# A nanobody against a bacterial plasmid stabilization protein

A glutamine near the end of a helix sits at the centre of this site on the target, a bacterial plasmid stabilization protein. The starting nanobody touches it from two of its binding loops, CDR1 and CDR3, while CDR3 also runs alongside the target's first strand.

Target sequence: MIISYSKTFEKKFSRYDKKLQEKIFQAIQNLPDGDVKKLTGNDIPPIYRMRVSKYRILFHMNEEEIKILKVDSRGDVYK

Starting binder sequence: QVQLVESGGALVQPGGSLRLSCAASGFTSNYFQMRWYRQAPGKEREWVAAIFLSDGGTTYEDSVKGRFTISRDDARNTVYLQMNSLKPEDTAVYYCAARDFTFDPVTRILTLKDHWGQGTQVTVSS

Modelled complex:
Amino acid sequence: MIISYSKTFEKKFSRYDKKLQEKIFQAIQNLPDGDVKKLTGNDIPPIYRMRVSKYRILFHMNEEEIKILKVDSRGDVYK
Amino acid sequence: QVQLVESGGALVQPGGSLRLSCAASGFTSNYFQMRWYRQAPGKEREWVAAIFLSDGGTTYEDSVKGRFTISRDDARNTVYLQMNSLKPEDTAVYYCAARDFTFDPVTRILTLKDHWGQGTQVTVSS
């Protein structure tokens, strides 16, 4: 399983404190498992949402690869 | 290379309890997480629970939350799965796995790899 990160994710992630960064990283290391839901829509590849505390992480996923797209608070991540 | 041996699988009645063990040996690797999976007949293998070795943090698949507990004996490199309130749909071969990662700081790619045990059969039937 290969995981890559968007520039958008990296910029937001770098501004979080160390404790939150560690929580988010542990959740990423558990992918594709955890508090994960496939978002409705017709995106190809499909978009998934993972919850970590009050934050949400959006990602693409197929059998071999995951691309982390965004992280933000619950409402803001969808913007 | 890590070697994982599961044990404790049995036939139990619905509502019963069972404790699985996963003994790890031959470790020279830097694995960071121990995991339980299960595979029912005719189905794909599915993740059940995980425990992070650094802080003991746990996470569970929704259908087992509140019923199953993953734990670890740090001194013995042994991981357990306590299964309570067992249901017929919990019938499966249960596998232990150790998860390694590598991170390439130049490409910024994280690679995850699981090392699997041989499995132990759990059957929940009246």
């Amino acid at each position: 399983m290969i995981i890559s990160y968007s520039k958008t994710f990296e910029k937001k992630f770098s501004r979080y404190d160390k404790k939150l960064q560690e929580k988010i990283f542990q959740a990423i290391q558990n992918l594709p498992d955890g508090d994960v839901k496939k978002l409705t829509g017709n995106d190809i590849p499909p978009i998934y949402r993972m919850r970590v505390s009050k934050y949400r992480i959006l990602f693409h996923m197929n059998e071999e690869e995951i691309k982390i797209l965004k992280v933000d608070s619950r409402g803001d991540v969808y913007k | 290379q890590v070697q994982l041996v599961e044990s404790g699988g049995a036939l139990v009645q619905p509502g019963g309890s069972l404790r699985l063990s996963c003994a790890a040996s031959g470790f020279t690797s830097n694995y960071f997480q121990m995991r339980w999976y299960r595979q029912a007949p005719g189905k794909e293998r599915e993740w059940v629970a995980a425990i992070f070795l650094s802080d003991g943090g746990t996470t569970y698949e929704d259908s087992v939350k509140g019923r199953f507990t993953i734990s670890r004996d740090d001194a013995r490199n042994t991981v357990y799965l306590q299964m309570n309130s067992l249901k017929p749909e919990d019938t499966a071969v249960y596998y232990c796995a150790a998860r390694d990662f590598t991170f390439d700081p130049v490409t910024r790619i994280l690679t995850l790899k699981d090392h699997w045990g041989q499995g132990t059969q759990v059957t929940v039937s009246s």

All structures here are modelled, and every effect on binding is predicted from them rather than measured. Numbering is sequential along each chain and follows no antibody scheme. Each mutation is made in the binder and judged against the parent sequence, meaning the best design so far.

## The strand edge and the neighbouring helix

The predicted consequence of L110I, in CDR3, is roughly preserved binding. Leucine makes a backbone hydrogen bond with target I3 and rests against target I3 and F25. Isoleucine keeps the bond but leans on target Y5 instead. Binder F101 and F103 pick up target F25 and Y5, respectively, while binder R108 trades its contacts with target E10 for a hydrogen bond to the Y5 backbone. These shifts may offset one another, and the parent sequence keeps leucine.

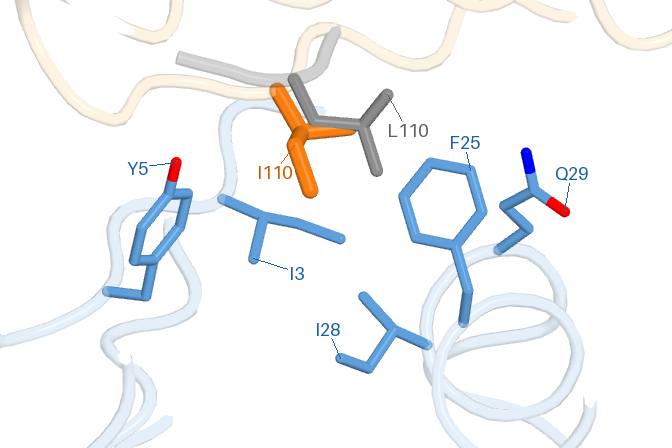
L110I among target I3, Y5, F25, I28 and Q29, with the old side chain gray, the new one orange and target residues blue. In every panel, a dashed line is a polar contact in that particular model; the text follows the consensus of the predictions, so the two can differ.

R99K, also in CDR3, is predicted to make the nanobody bind far worse. Arginine hydrogen-bonds to the backbone of target Q29 and L31, where the helix ends, whereas the lysine mutant cannot be placed reliably on the target. Lysine keeps the charge, so arginine's reach and forked array of donors probably matter.

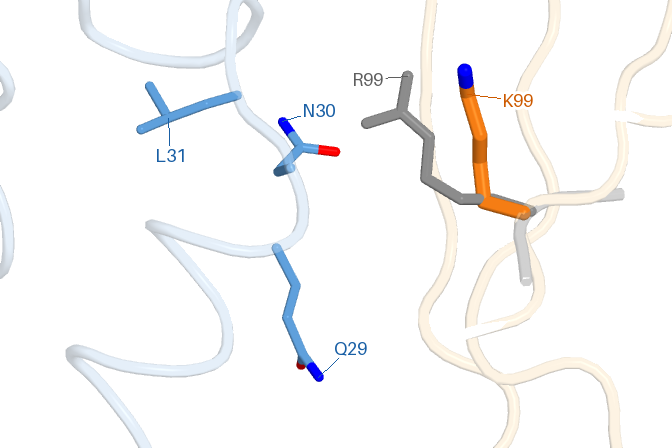
R99K laid onto the parent's pose, beside target Q29, N30 and L31.

With S54H, in CDR2, predicted binding drops sharply. Serine only grazes target Q26, yet histidine leaves the complex without a dependable model. So faint a contact does not explain the loss, though the ring may simply lack room.

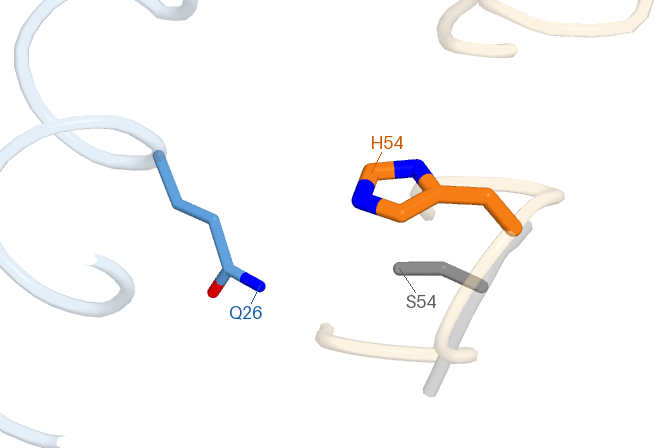
S54H beside target Q26.

L110P results in greatly weakened binding in the prediction. Leucine pairs its backbone with target I3, and no convincing arrangement emerges for the mutant. Proline has no amide hydrogen and restricts the chain's shape, which probably disrupts this strand-like pairing.

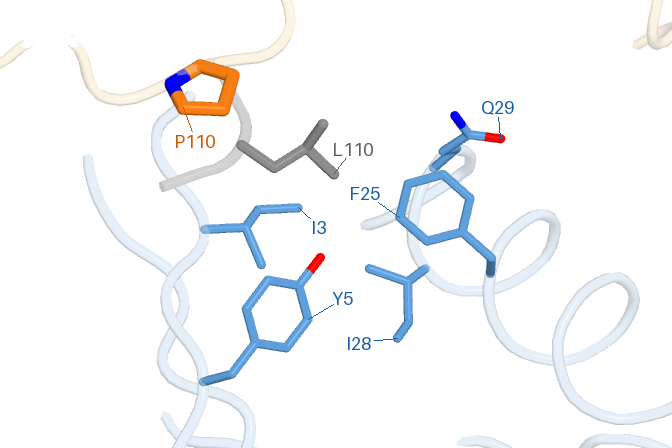
L110P laid onto the parent's pose, near target I3, Y5 and F25.

F52L, in CDR2, is expected to make a much poorer binder. Phenylalanine lies against target Q26, while the leucine mutant's position on the target is uncertain. A flat ring may cover the glutamine in a way that a smaller, branched side chain cannot.

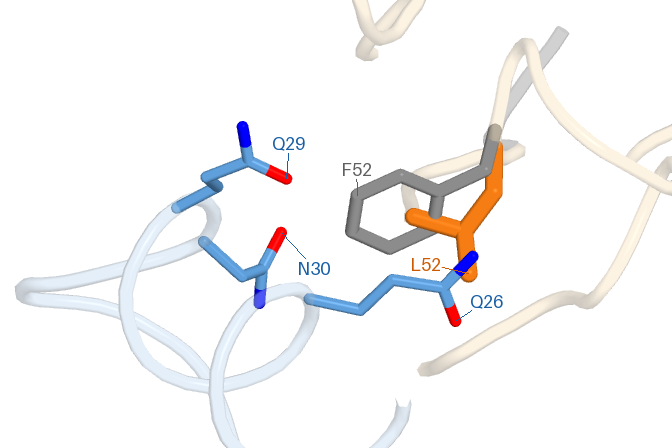
F52L laid onto the parent's pose, beside target Q26, Q29 and N30.

Given L110Y, computed binding drops. Tyrosine keeps the backbone bond to target I3 but exchanges leucine's packing against I3 and F25 for Y5. Binder F101 reaches target F25, and binder R108 stops packing against target E10. Isoleucine makes a similar exchange without penalty, so tyrosine's bulk or polar tip may be the difficulty. The parent sequence is still the starting one.

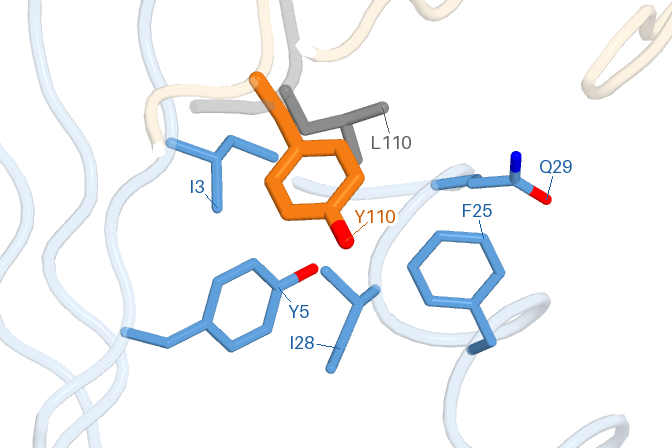
L110Y among target I3, Y5, F25, I28 and Q29.

## The margins of the CDR2 and CDR3 contacts

The modelled consequence of G57T, in CDR2, is strengthened binding. Glycine has no consistent contact with the target, and threonine just brushes target Q26. That touch is a thin explanation, and threonine may also help by making the loop less flexible. G57T joins the parent sequence.

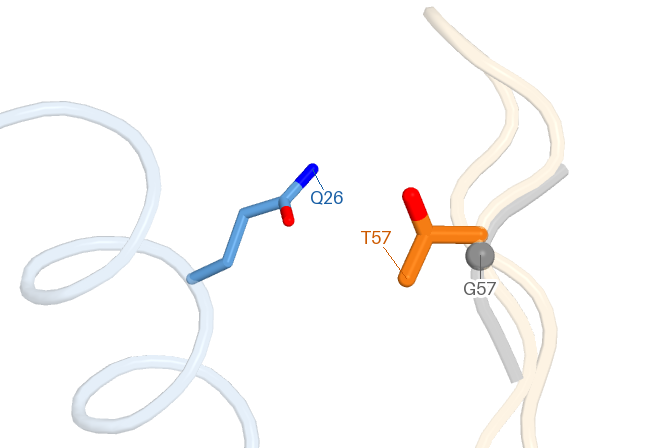
G57T beside target Q26.

T111D, in CDR3, makes the nanobody bind far worse in the prediction. Threonine lightly touches target M1 and I2, and the aspartate mutant has no trustworthy bound structure. A charge beside these nonpolar residues could be costly, and aspartate is also less suited than threonine to an extended backbone.

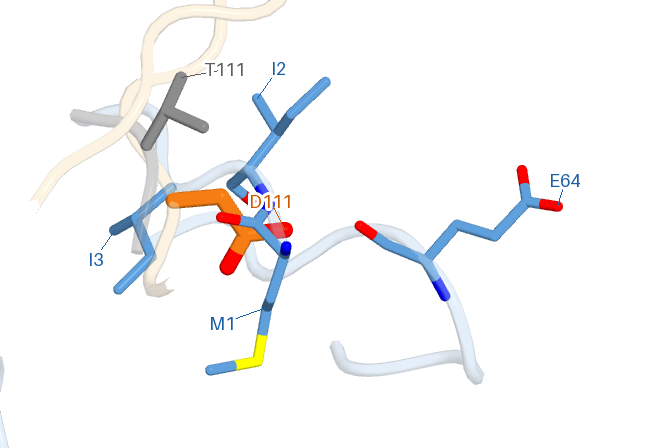
T111D laid onto the parent's pose, near target M1, I2, I3 and E64.

With F101A, also in CDR3, predicted binding rises. Phenylalanine makes only glancing contact with target Q29, and alanine has no persistent partner in this mutant. No new contact accounts for the gain, but removing a bulky, little-used ring may let the loop settle. The parent sequence now carries G57T and F101A.

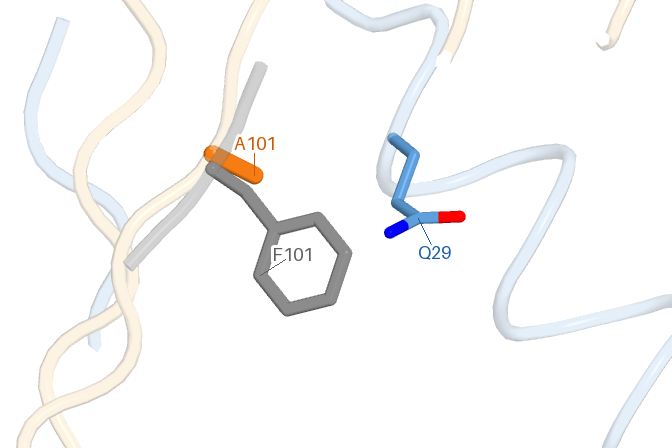
F101A beside target Q29.

## The target's N-terminal strand and the polar contacts

The computed effect of L112V, in CDR3, is weakened binding. Both residues form a backbone hydrogen bond with target M1. In the current parent, leucine's side chain spans target I3 and Q29, whereas valine sits against M1 and I3. The shorter side chain seems unable to bridge strand and helix, and leucine stays.

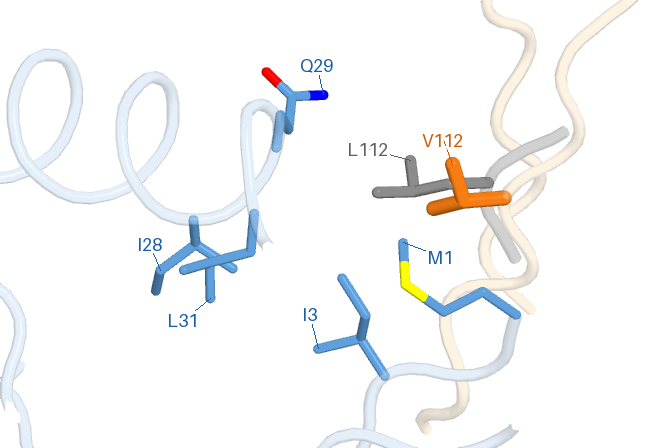
L112V among target M1, I3, I28, Q29 and L31.

R99N is predicted to make the binder hold the target far less well. Arginine's bonds to the backbone of target Q29 and L31 give way to an unresolved binding mode. Asparagine can donate hydrogen bonds but is short and neutral. Together with the lysine result, this suggests that the site needs arginine's combination of length and geometry.

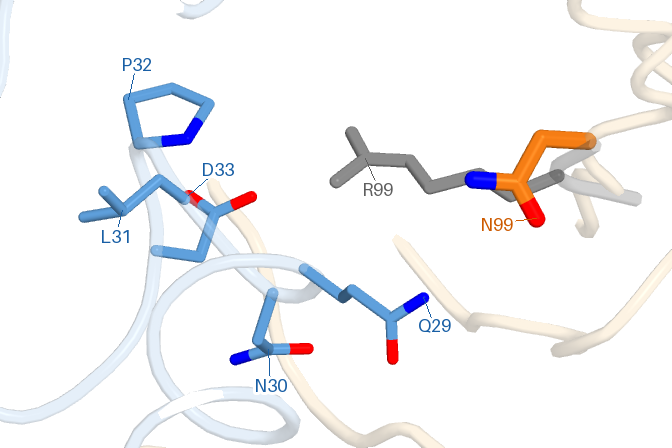
R99N laid onto the parent's pose, near target Q29, N30 and L31.

Given R108K, in CDR3, expected binding stays about level. Arginine forms a salt bridge with target E10, and lysine does the same. In contrast to binder position 99, either positive side chain appears to serve here. The parent sequence retains arginine.

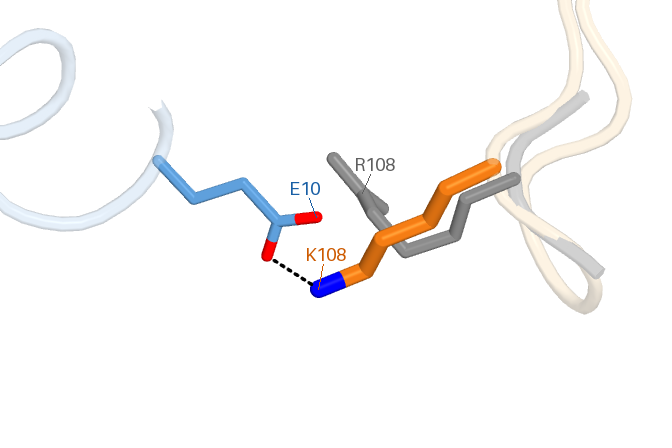
R108K beside target E10.

R35S, in CDR1, leads to greatly weakened predicted binding. Arginine hydrogen-bonds to target N30 and forms a salt bridge with target D33, while the serine mutant finds no reliable placement. Serine is uncharged and presumably too short to replace those interactions.

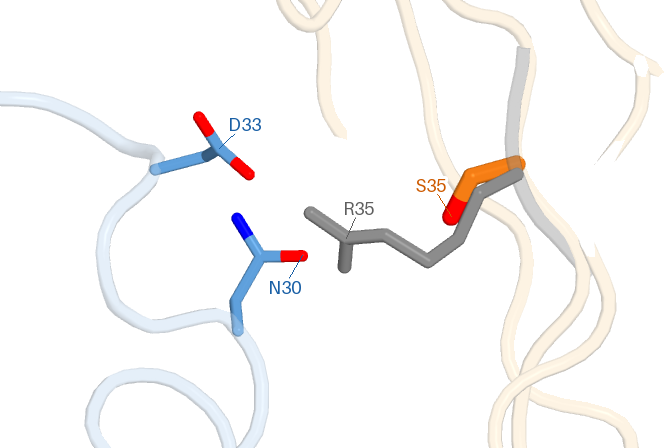
R35S laid onto the parent's pose, beside target N30 and D33.

L110V makes the nanobody bind worse in the model. The backbone bond to target I3 survives, but leucine's packing against I3 and F25 disappears. Unlike isoleucine, valine gains nothing at target Y5, so it is probably too small for this nonpolar patch.

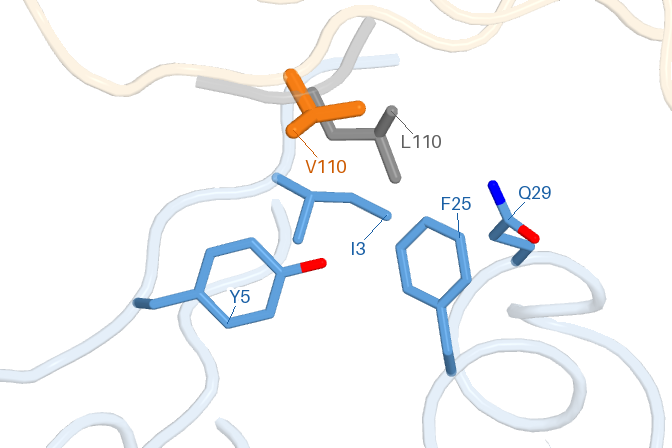
L110V among target I3, Y5, F25 and Q29.

With L112D, computed binding falls steeply. Leucine pairs with the backbone of target M1 and nestles against I3 and Q29, whereas aspartate yields no credible complex. It shortens the reach, as valine does, and also brings a charge to a largely nonpolar surface, which may explain the larger loss.

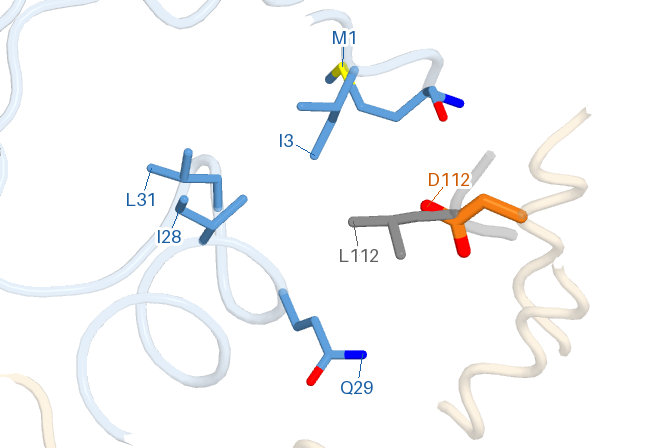
L112D laid onto the parent's pose, near target M1, I3 and Q29.

## CDR1 at the end of the helix

The predicted consequence of F32N is strengthened binding. Phenylalanine rests against target Q29, the central glutamine, while asparagine hydrogen-bonds to it. Elsewhere, binder F103 gains packing against target Y5, and binder L112 loses its packing against Q29. An amide partner plausibly suits this glutamine better than a ring, though the CDR3 shifts may contribute. F32N is carried into the parent sequence.

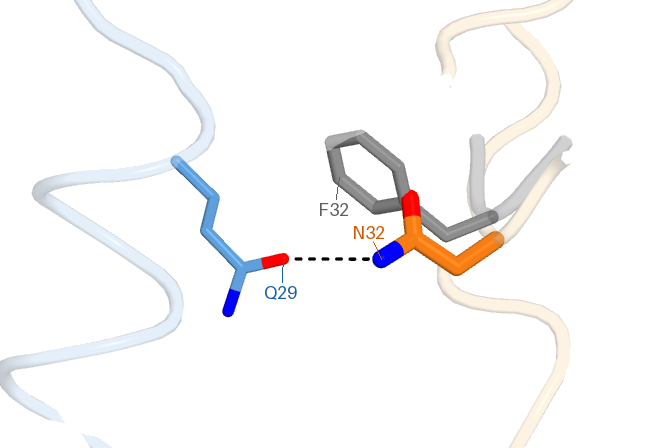
F32N beside target Q29.

Q33Y is predicted to make the nanobody bind far worse. In the parent, glutamine hydrogen-bonds to the backbone of target Q29. Tyrosine keeps that bond, adds hydrogen bonding to target N30 and presses against both residues, while binder Y37 meets target D33. However, binder R35 loses its hydrogen bond to N30. The contacts do not clearly explain so large a loss, although the ring may displace R35. Glutamine stays.

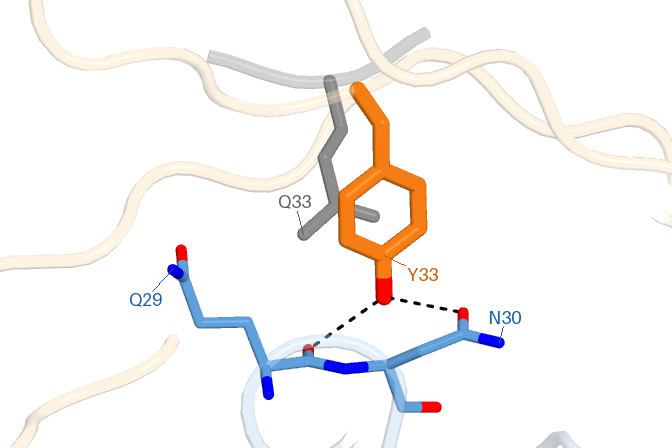
Q33Y beside target Q29 and N30.

## The interface as a whole

The best design of the series combines F32N, G57T and F101A. It is predicted to bind far better than the start, and its interface is modelled with confidence. In this complex, binder T57 sits against target Q26, A101 against target Q29, and F103 against target Y5 and F25.

Final binder sequence: QVQLVESGGALVQPGGSLRLSCAASGFTSNYNQMRWYRQAPGKEREWVAAIFLSDGTTTYEDSVKGRFTISRDDARNTVYLQMNSLKPEDTAVYYCAARDATFDPVTRILTLKDHWGQGTQVTVSS

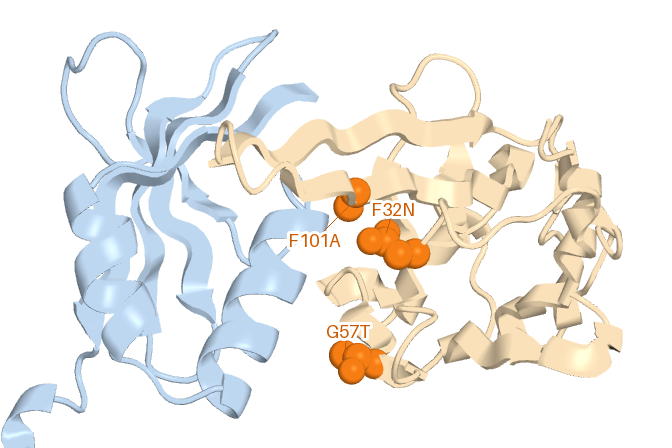
The whole final complex, with the target pale blue, the binder pale orange and the side chains that differ from the start as orange spheres.

Around the target's helix, the predictions favor arginine at binder position 99 for the backbone of target Q29 and L31, and arginine at 35 for target N30 and D33. They prefer modest amide side chains at binder positions 32 and 33, facing target Q29, with a small residue at 101. Over target Q26, they favor phenylalanine at 52 and threonine at 57.

Along the target's first strand, they favor backbone pairing through binder positions 110 and 112, with leucine or isoleucine at 110 and leucine at 112. Either arginine or lysine at 108 can meet target E10. The choices to avoid, by these predictions, are proline at 110, aspartate at 111 or 112, valine in place of either leucine, substitutes for R35, F52 or R99, and bulky rings at 33, 54 or 110.